Researcher: The target is a glutaredoxin from Alphaproteobacteria: MAKVEIYTGMMCGFCSRALRLLDSKNVQYEQIDVSLSSELRAQMRSRAGGKTSVPQIFIDGDHIGGCRELYALETAGHLDGLLAA

The starting binder is a nanobody: DVQLVESGGGLVQAGGSLRLSCAASGFNSIRYQMYWGRQAPGKGREWVSGISPDDSNTAYASSVKGRFTISRDNAKNTLYLQMNNLKPEDTALYYCARILRTRTSIRYWGQGTQVTVSS

The two are predicted to dock like this:
Amino acid sequence: MAKVEIYTGMMCGFCSRALRLLDSKNVQYEQIDVSLSSELRAQMRSRAGGKTSVPQIFIDGDHIGGCRELYALETAGHLDGLLAA
Amino acid sequence: DVQLVESGGGLVQAGGSLRLSCAASGFNSIRYQMYWGRQAPGKGREWVSGISPDDSNTAYASSVKGRFTISRDNAKNTLYLQMNNLKPEDTALYYCARILRTRTSIRYWGQGTQVTVSS
């Protein structure tokens, strides 16, 4: 199974939607909460090409993007293959 | 042995175009989900575009949608990325990858081809 990392924050509806999709796939993921950590926000920003919003999702180290991008992969039928690696 | 070899990179001015190739050997590429990723200098890897088995579905990162086109030539066992209207932020090492379905969960990546877009 692929290594899945998702950066999240408090009171984040798009984070909840992204987590629901990942949960529906029965995959394990590392949730990294950036709400109270400038260090973790900087880490996310560096890995996400400068993006500051949550969520940000990574699969096997490849930056996927946020909730919209994750759902786009699901709709196109690409997400299961990316997660199965 | 599975190998993926990328080519077609180079220096191009903004607004220009390039076509990248990923020659596959050791497997029949049409039977696998494959994708292009990229890594800009000093930055993390970014998924760019994917193609499902039998070319049934394609998908693109929002940053490239409408400008890049992924395709596959079954006779040549080769994956392509047509990149149009290139921007300086597209500068990166581009690599192709195959989704591996074995218990080891290893993705096969090529070594990459450099694309540099000057302003």

Which site are we considering?

Modeller: Mainly the target's Ile59 to Ile64, a stretch of strands and loop, and its largely helical end, Glu69 to Ala85. The starting nanobody has no reliable placement on the target. Numbering is sequential along each chain, without an antibody scheme. All structures and binding changes here are computed, not measured.

Researcher: The first trial swaps binder serine 52 to leucine in CDR2, with no established contacts beforehand. Does that favour binding?

Modeller: It strongly favours predicted binding, and this design becomes the reference, on which swaps are made and judged. Leu52 rests against target Gly77 and His78, probably supplying a nonpolar surface that serine lacks.

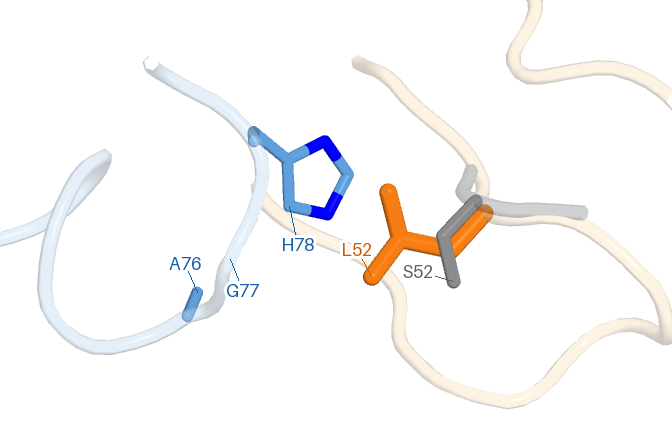
Serine 52 to leucine, with the old side chain gray, the new orange, and target Ala76, Gly77 and His78 blue. The close-ups each come from a single predicted structure, whose polar contacts are dashed; only those that persist from model to model count as bonds in the text.

Researcher: Binder Gln33, in CDR1, hydrogen-bonds to the target's His78 backbone, while Leu52 covers Gly77 and His78. Does glutamine 33 to leucine with leucine 52 to lysine weaken binding?

Modeller: Yes, greatly, in the prediction. Leu33 meets target Gly81, Lys52 keeps the packing and bonds to target Gly77's backbone, and binder Asn57's backbone bonds to His78. These gains may not repay losing glutamine's bond and partly burying a charge.

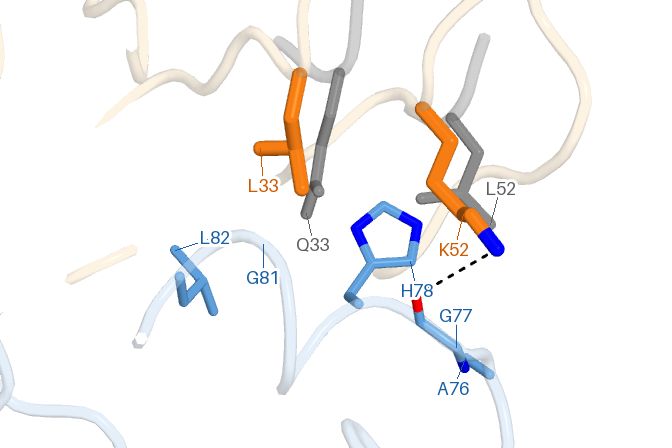
Glutamine 33 to leucine and leucine 52 to lysine, with target Gly77, His78 and Gly81.

Researcher: Binder Tyr35 hydrogen-bonds to target Asp62 and leans on Leu82. Tyrosine 35 to histidine, with the His78-bonding glutamine 33 to histidine: keep or toss?

Modeller: Toss; modelled binding worsens sharply. His33 bonds and packs with target His78, but His35 only grazes Asp62 and Leu82. Binder Tyr95 and Arg107 also lose their bonds to those residues. Histidine may be too short to replace tyrosine.

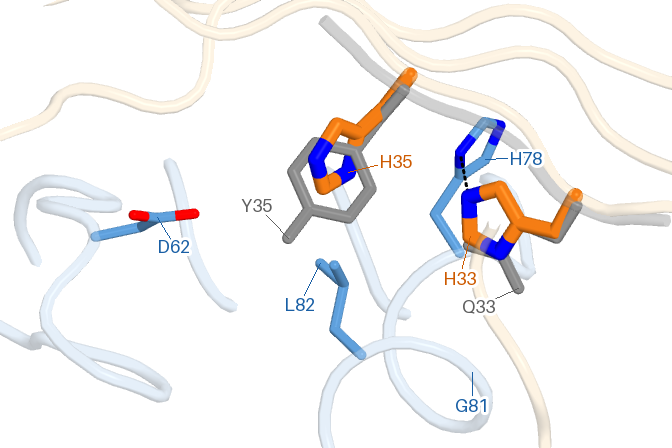
Glutamine 33 and tyrosine 35 to histidine, with target Asp62, His78 and Leu82.

Researcher: Would binder leucine 52 to phenylalanine, over target Gly77 and His78, hurt alongside threonine 104 to glycine, a CDR3 position without lasting contact?

Modeller: Yes, it's predicted to hurt badly. No dependable complex emerges. The ring may be too bulky, or glycine may loosen CDR3.

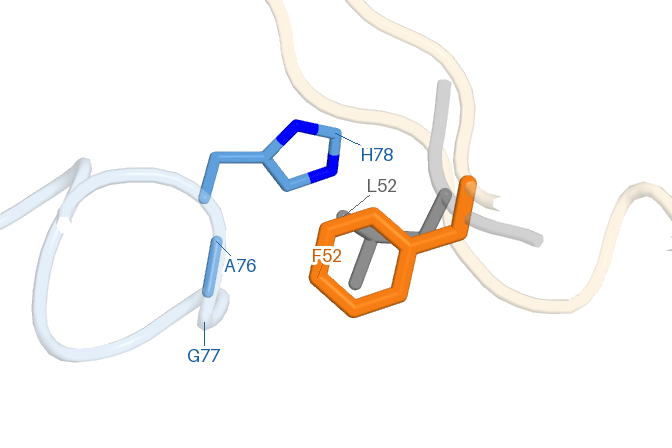
Leucine 52 to phenylalanine, with target Ala76, Gly77 and His78.

Researcher: Binder Ser105 touches target Ala84 and bonds to its backbone, as Gln33 does to His78's. What follows from serine 105 to leucine with glutamine 33 to leucine?

Modeller: Computed binding becomes weaker. Leu33 meets target Gly81 and Leu105 meets Ala85. Binder Asn57 gains a bond to target Ala76's backbone, but binder Ile99 leaves Gly81 and Arg107 loses its Leu82 bond. Trading hydrogen bonds for nonpolar contact seems unprofitable here.

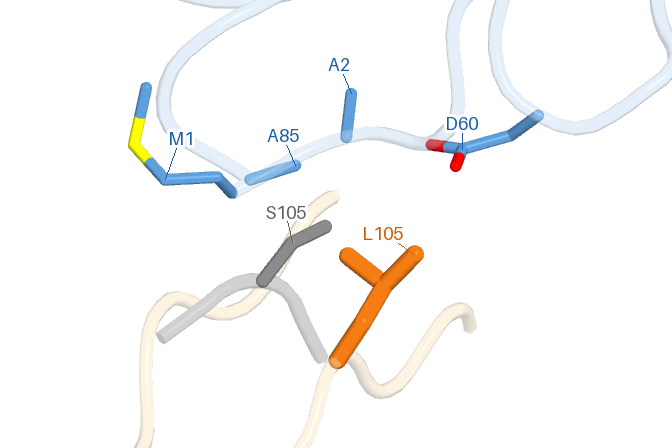
Serine 105 to leucine, with target Asp60 and Ala85, the old binder overlaid on the new pose.

Researcher: Binder Ala59 sits against target His78. What's the verdict on alanine 59 to aspartate?

Modeller: Unfavourable: much weaker predicted binding, with no settled placement. This lone swap suggests that a carboxylate is costly to strip of water where a methyl group fits.

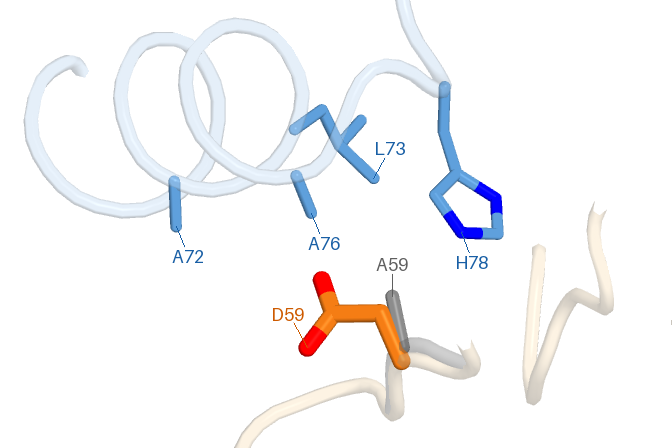
Alanine 59 to aspartate, overlaid on the earlier pose, with target Leu73, Ala76 and His78.

Researcher: Binder Asn57 touches target Ala76 and bonds to His78, beside Leu52's patch. Does asparagine 57 to threonine with leucine 52 to proline favour binding?

Modeller: It heavily disfavours binding in the model, leaving the pose uncertain. Proline may distort CDR2, though threonine could contribute.

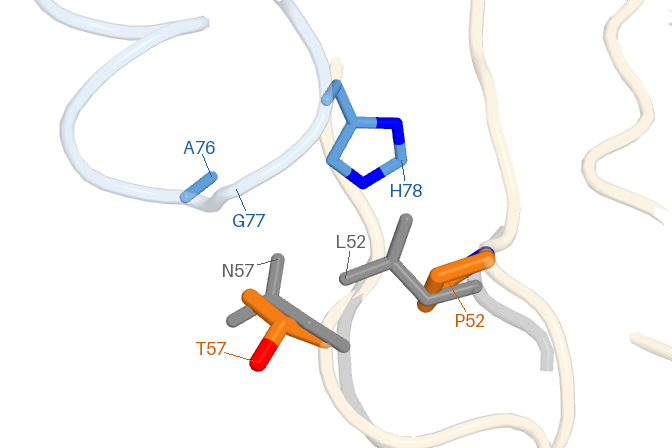
Asparagine 57 to threonine and leucine 52 to proline, with target Ala76, Gly77 and His78.

Researcher: Binder Ile51 only brushes target His78, and Thr102 skims target Ala84. Does isoleucine 51 to phenylalanine with threonine 102 to arginine weaken binding?

Modeller: Yes, a large loss is expected, with no trustworthy pose. Such faint original contacts don't explain it.

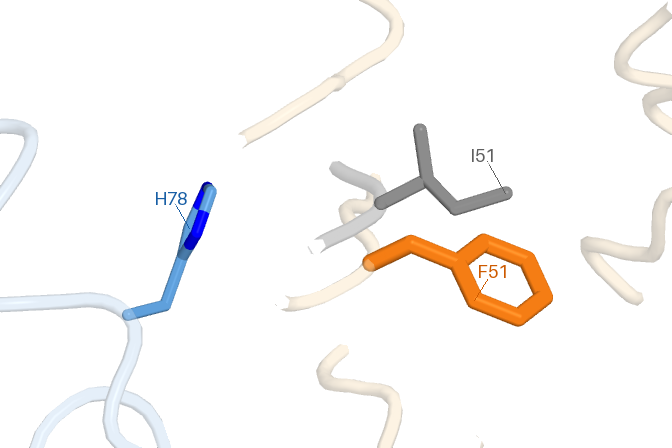
Isoleucine 51 to phenylalanine, with target His78.

Researcher: Binder Gly50 hardly reaches target His78, while Asn57 bonds to it and touches Ala76. Glycine 50 to tyrosine with asparagine 57 to aspartate: keep or toss?

Modeller: Toss; predicted binding falls steeply, and the placement becomes unclear. Either added bulk or negative charge near target His78 could be responsible.

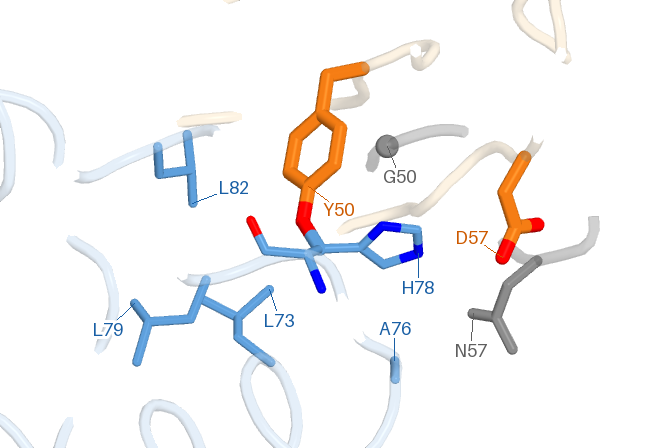
Glycine 50 to tyrosine and asparagine 57 to aspartate, with target Leu73, Ala76 and His78.

Researcher: Would binder leucine 52 to lysine, at target Gly77 and His78, hurt together with threonine 104 to glycine, which has no steady partner?

Modeller: Yes, it's predicted to hurt. Lys52 retains the packing and bonds to Gly77's backbone, while Gly104 stays unengaged. The loss is smaller than with phenylalanine alongside the same glycine, perhaps because a flexible chain fits more easily than a ring.

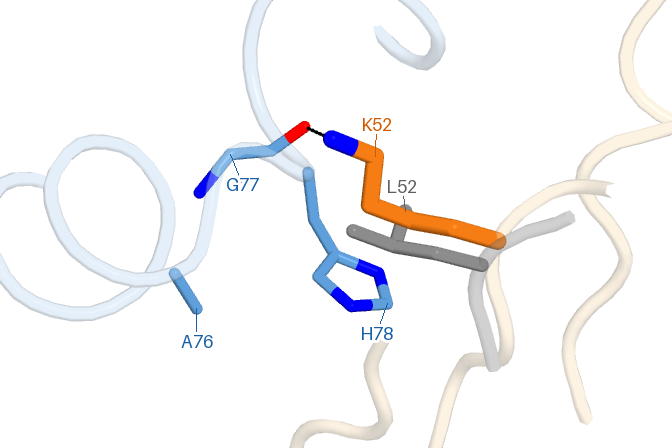
Leucine 52 to lysine, with target Ala76, Gly77 and His78.

Researcher: Binder Tyr35 engages target Asp62 and Leu82, while binder Leu100 has no persistent contact. What consequence does tyrosine 35 to arginine with leucine 100 to histidine have?

Modeller: Modelled binding becomes far weaker. Arg35 forms a salt bridge with Asp62, but the Leu82 packing disappears, as does binder Arg107's bond there. His100 merely skims target Gly81, Ala84 and Ala85. Charge pairing apparently cannot replace the ring, although histidine may share the blame.

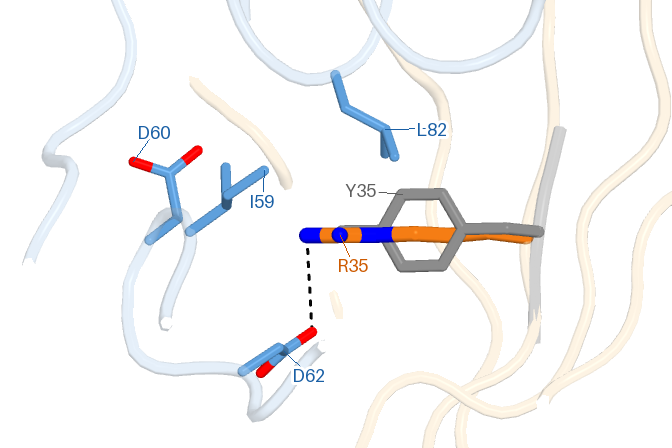
Tyrosine 35 to arginine, with target Asp62 and Leu82.

Researcher: Binder Asn57 contacts target Ala76 and His78, and Thr58 grazes His78. What's the verdict on asparagine 57 to serine with threonine 58 to serine?

Modeller: Favourable: stronger predicted binding, so both join Leu52 in the reference. Ser57 hydrogen-bonds to Ala76's backbone, and to His78 through both its side chain and backbone. Ser58 remains peripheral. The shorter residue 57 plausibly lets the loop settle closer, though the swaps aren't separated here.

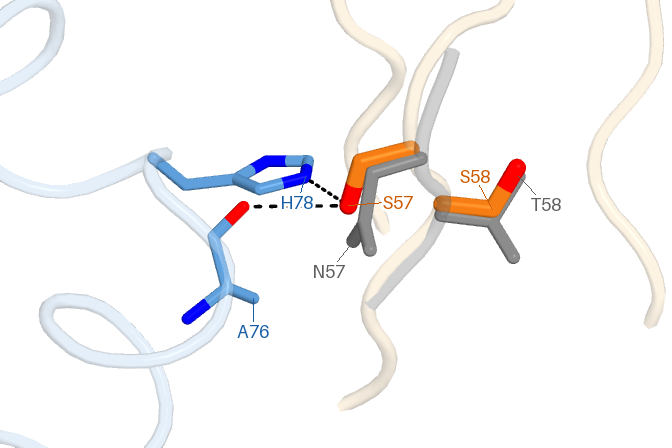
Asparagine 57 and threonine 58 to serine, with target Ala76 and His78.

Researcher: Take binder tyrosine 35 to phenylalanine, at target Asp62 and Leu82, with alanine 59 to glutamine, against target His78. Does that favour binding?

Modeller: It disfavours computed binding. Phe35 keeps Leu82 but cannot bond to Asp62. Gln59 bonds to target Ala72's backbone and lies against Ala76 and His78. The missing hydroxyl may outweigh those additions.

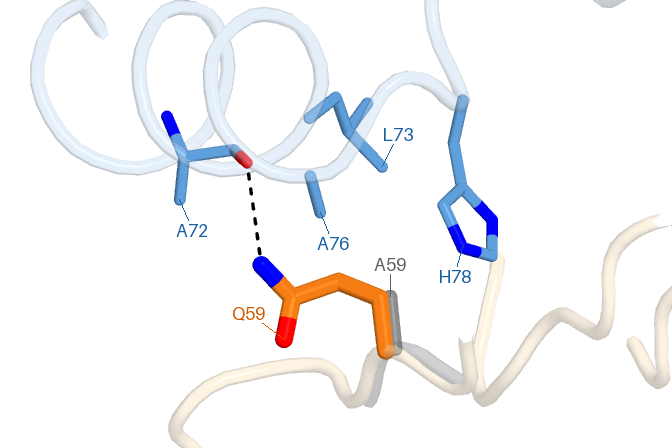
Alanine 59 to glutamine, with target Ala72, Ala76 and His78.

Researcher: In this reference, binder Gln33 still bonds to target His78's backbone, and Leu52 covers Gly77 and His78. Does glutamine 33 to leucine with leucine 52 to lysine weaken binding here?

Modeller: Yes, severely, by prediction. Leu33 again meets target Gly81, and Lys52 packs as before and bonds to Gly77. Binder Ser105 gains a bond to target Met1's backbone, while binder Ile99 loses Gly81. The CDR2 serines apparently cannot compensate for this pair.

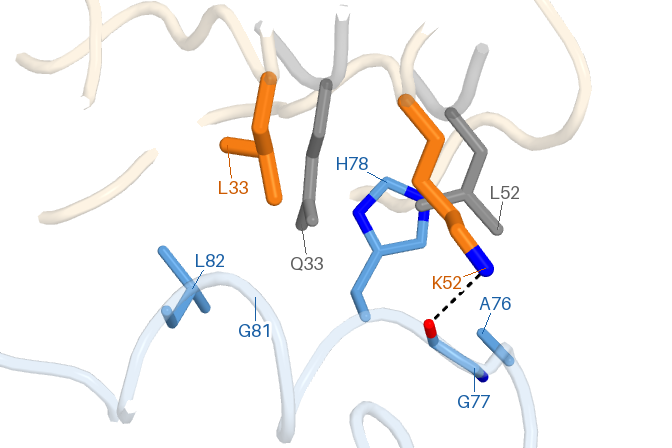
Glutamine 33 to leucine and leucine 52 to lysine, with target Gly77, His78 and Gly81.

Researcher: Binder Ile99, in CDR3, nestles against target Gly81 and Leu82. Isoleucine 99 to tyrosine: keep or toss?

Modeller: Toss; expected binding is much worse, and no convincing pose remains. Tyrosine is probably too large for the space against this helix.

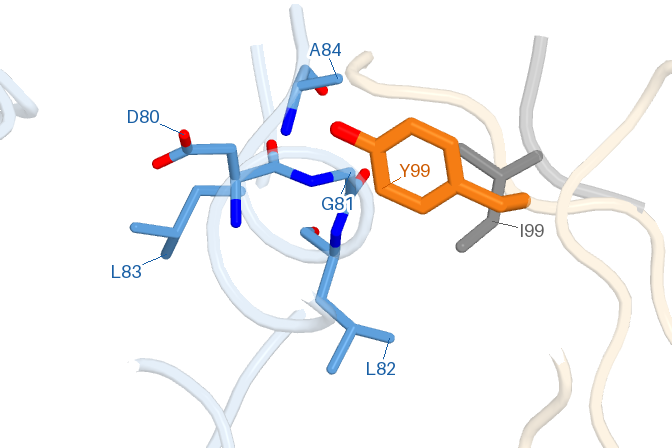
Isoleucine 99 to tyrosine, overlaid on the earlier pose, with target Gly81, Leu82 and Ala84.

Researcher: Binder Ser29 has no stable contact, and Ser58 just brushes target His78. Would serine 29 to glycine with serine 58 to threonine hurt?

Modeller: No, it's predicted to help, and this becomes the reference. Gly29 stays unengaged, the restored Thr58 still only brushes His78, and binder Ile99 gains contact with target Ala85. The swapped residues' contacts don't explain the gain; glycine might let CDR1 relax.

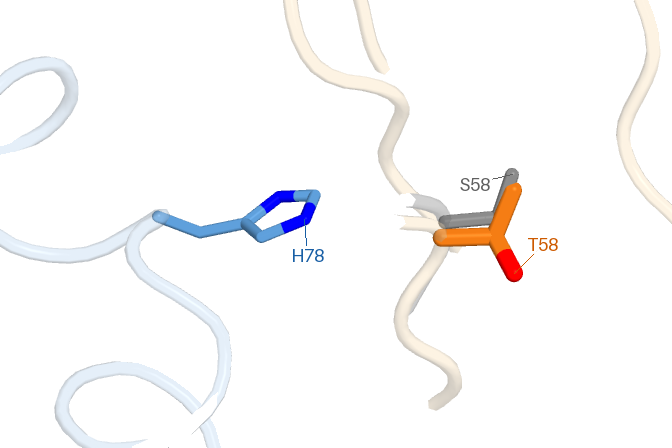
Serine 58 to threonine, with target His78.

Researcher: Which design is best overall?

Modeller: That reference, carrying serine 29 to glycine, serine 52 to leucine and asparagine 57 to serine. It has a confidently modelled interface and far better predicted binding than the start: DVQLVESGGGLVQAGGSLRLSCAASGFNGIRYQMYWGRQAPGKGREWVSGILPDDSSTAYASSVKGRFTISRDNAKNTLYLQMNNLKPEDTALYYCARILRTRTSIRYWGQGTQVTVSS

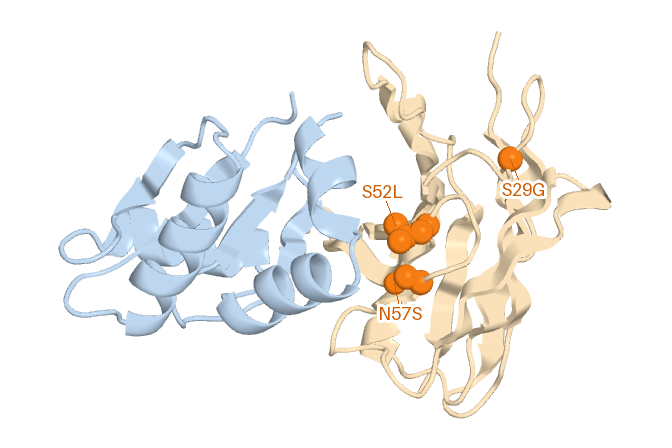
The final complex, target pale blue and binder pale orange, with side chains differing from the start as orange spheres.

Researcher: What does this target want from a binder?

Modeller: The predictions favour surrounding target His78 with modest side chains: leucine at binder position 52 and alanine at 59 for packing, glutamine at 33 and serine at 57 for hydrogen bonds. They favour tyrosine at 35, whose hydroxyl reaches target Asp62 while its ring covers Leu82, and aliphatic isoleucine at 99.

The modelled interface also includes positions no trial varies. Binder Arg45 and Arg107 form salt bridges with target Asp62 and Asp60 respectively. Binder Arg45 and Trp47 pair their backbones with target His63, and Trp47 covers Ile64 and Leu73. Binder Tyr95 and Trp109 engage target Asp62, and binder Ser62 bonds to target Glu69.

The clearest things to avoid are aspartate at 59 and tyrosine at 99. Paired swaps also caution against replacing Gln33 or Tyr35, and against adding rings or charges to CDR2. A new hydrogen bond or salt bridge is no guarantee of better predicted binding when it displaces an existing fit.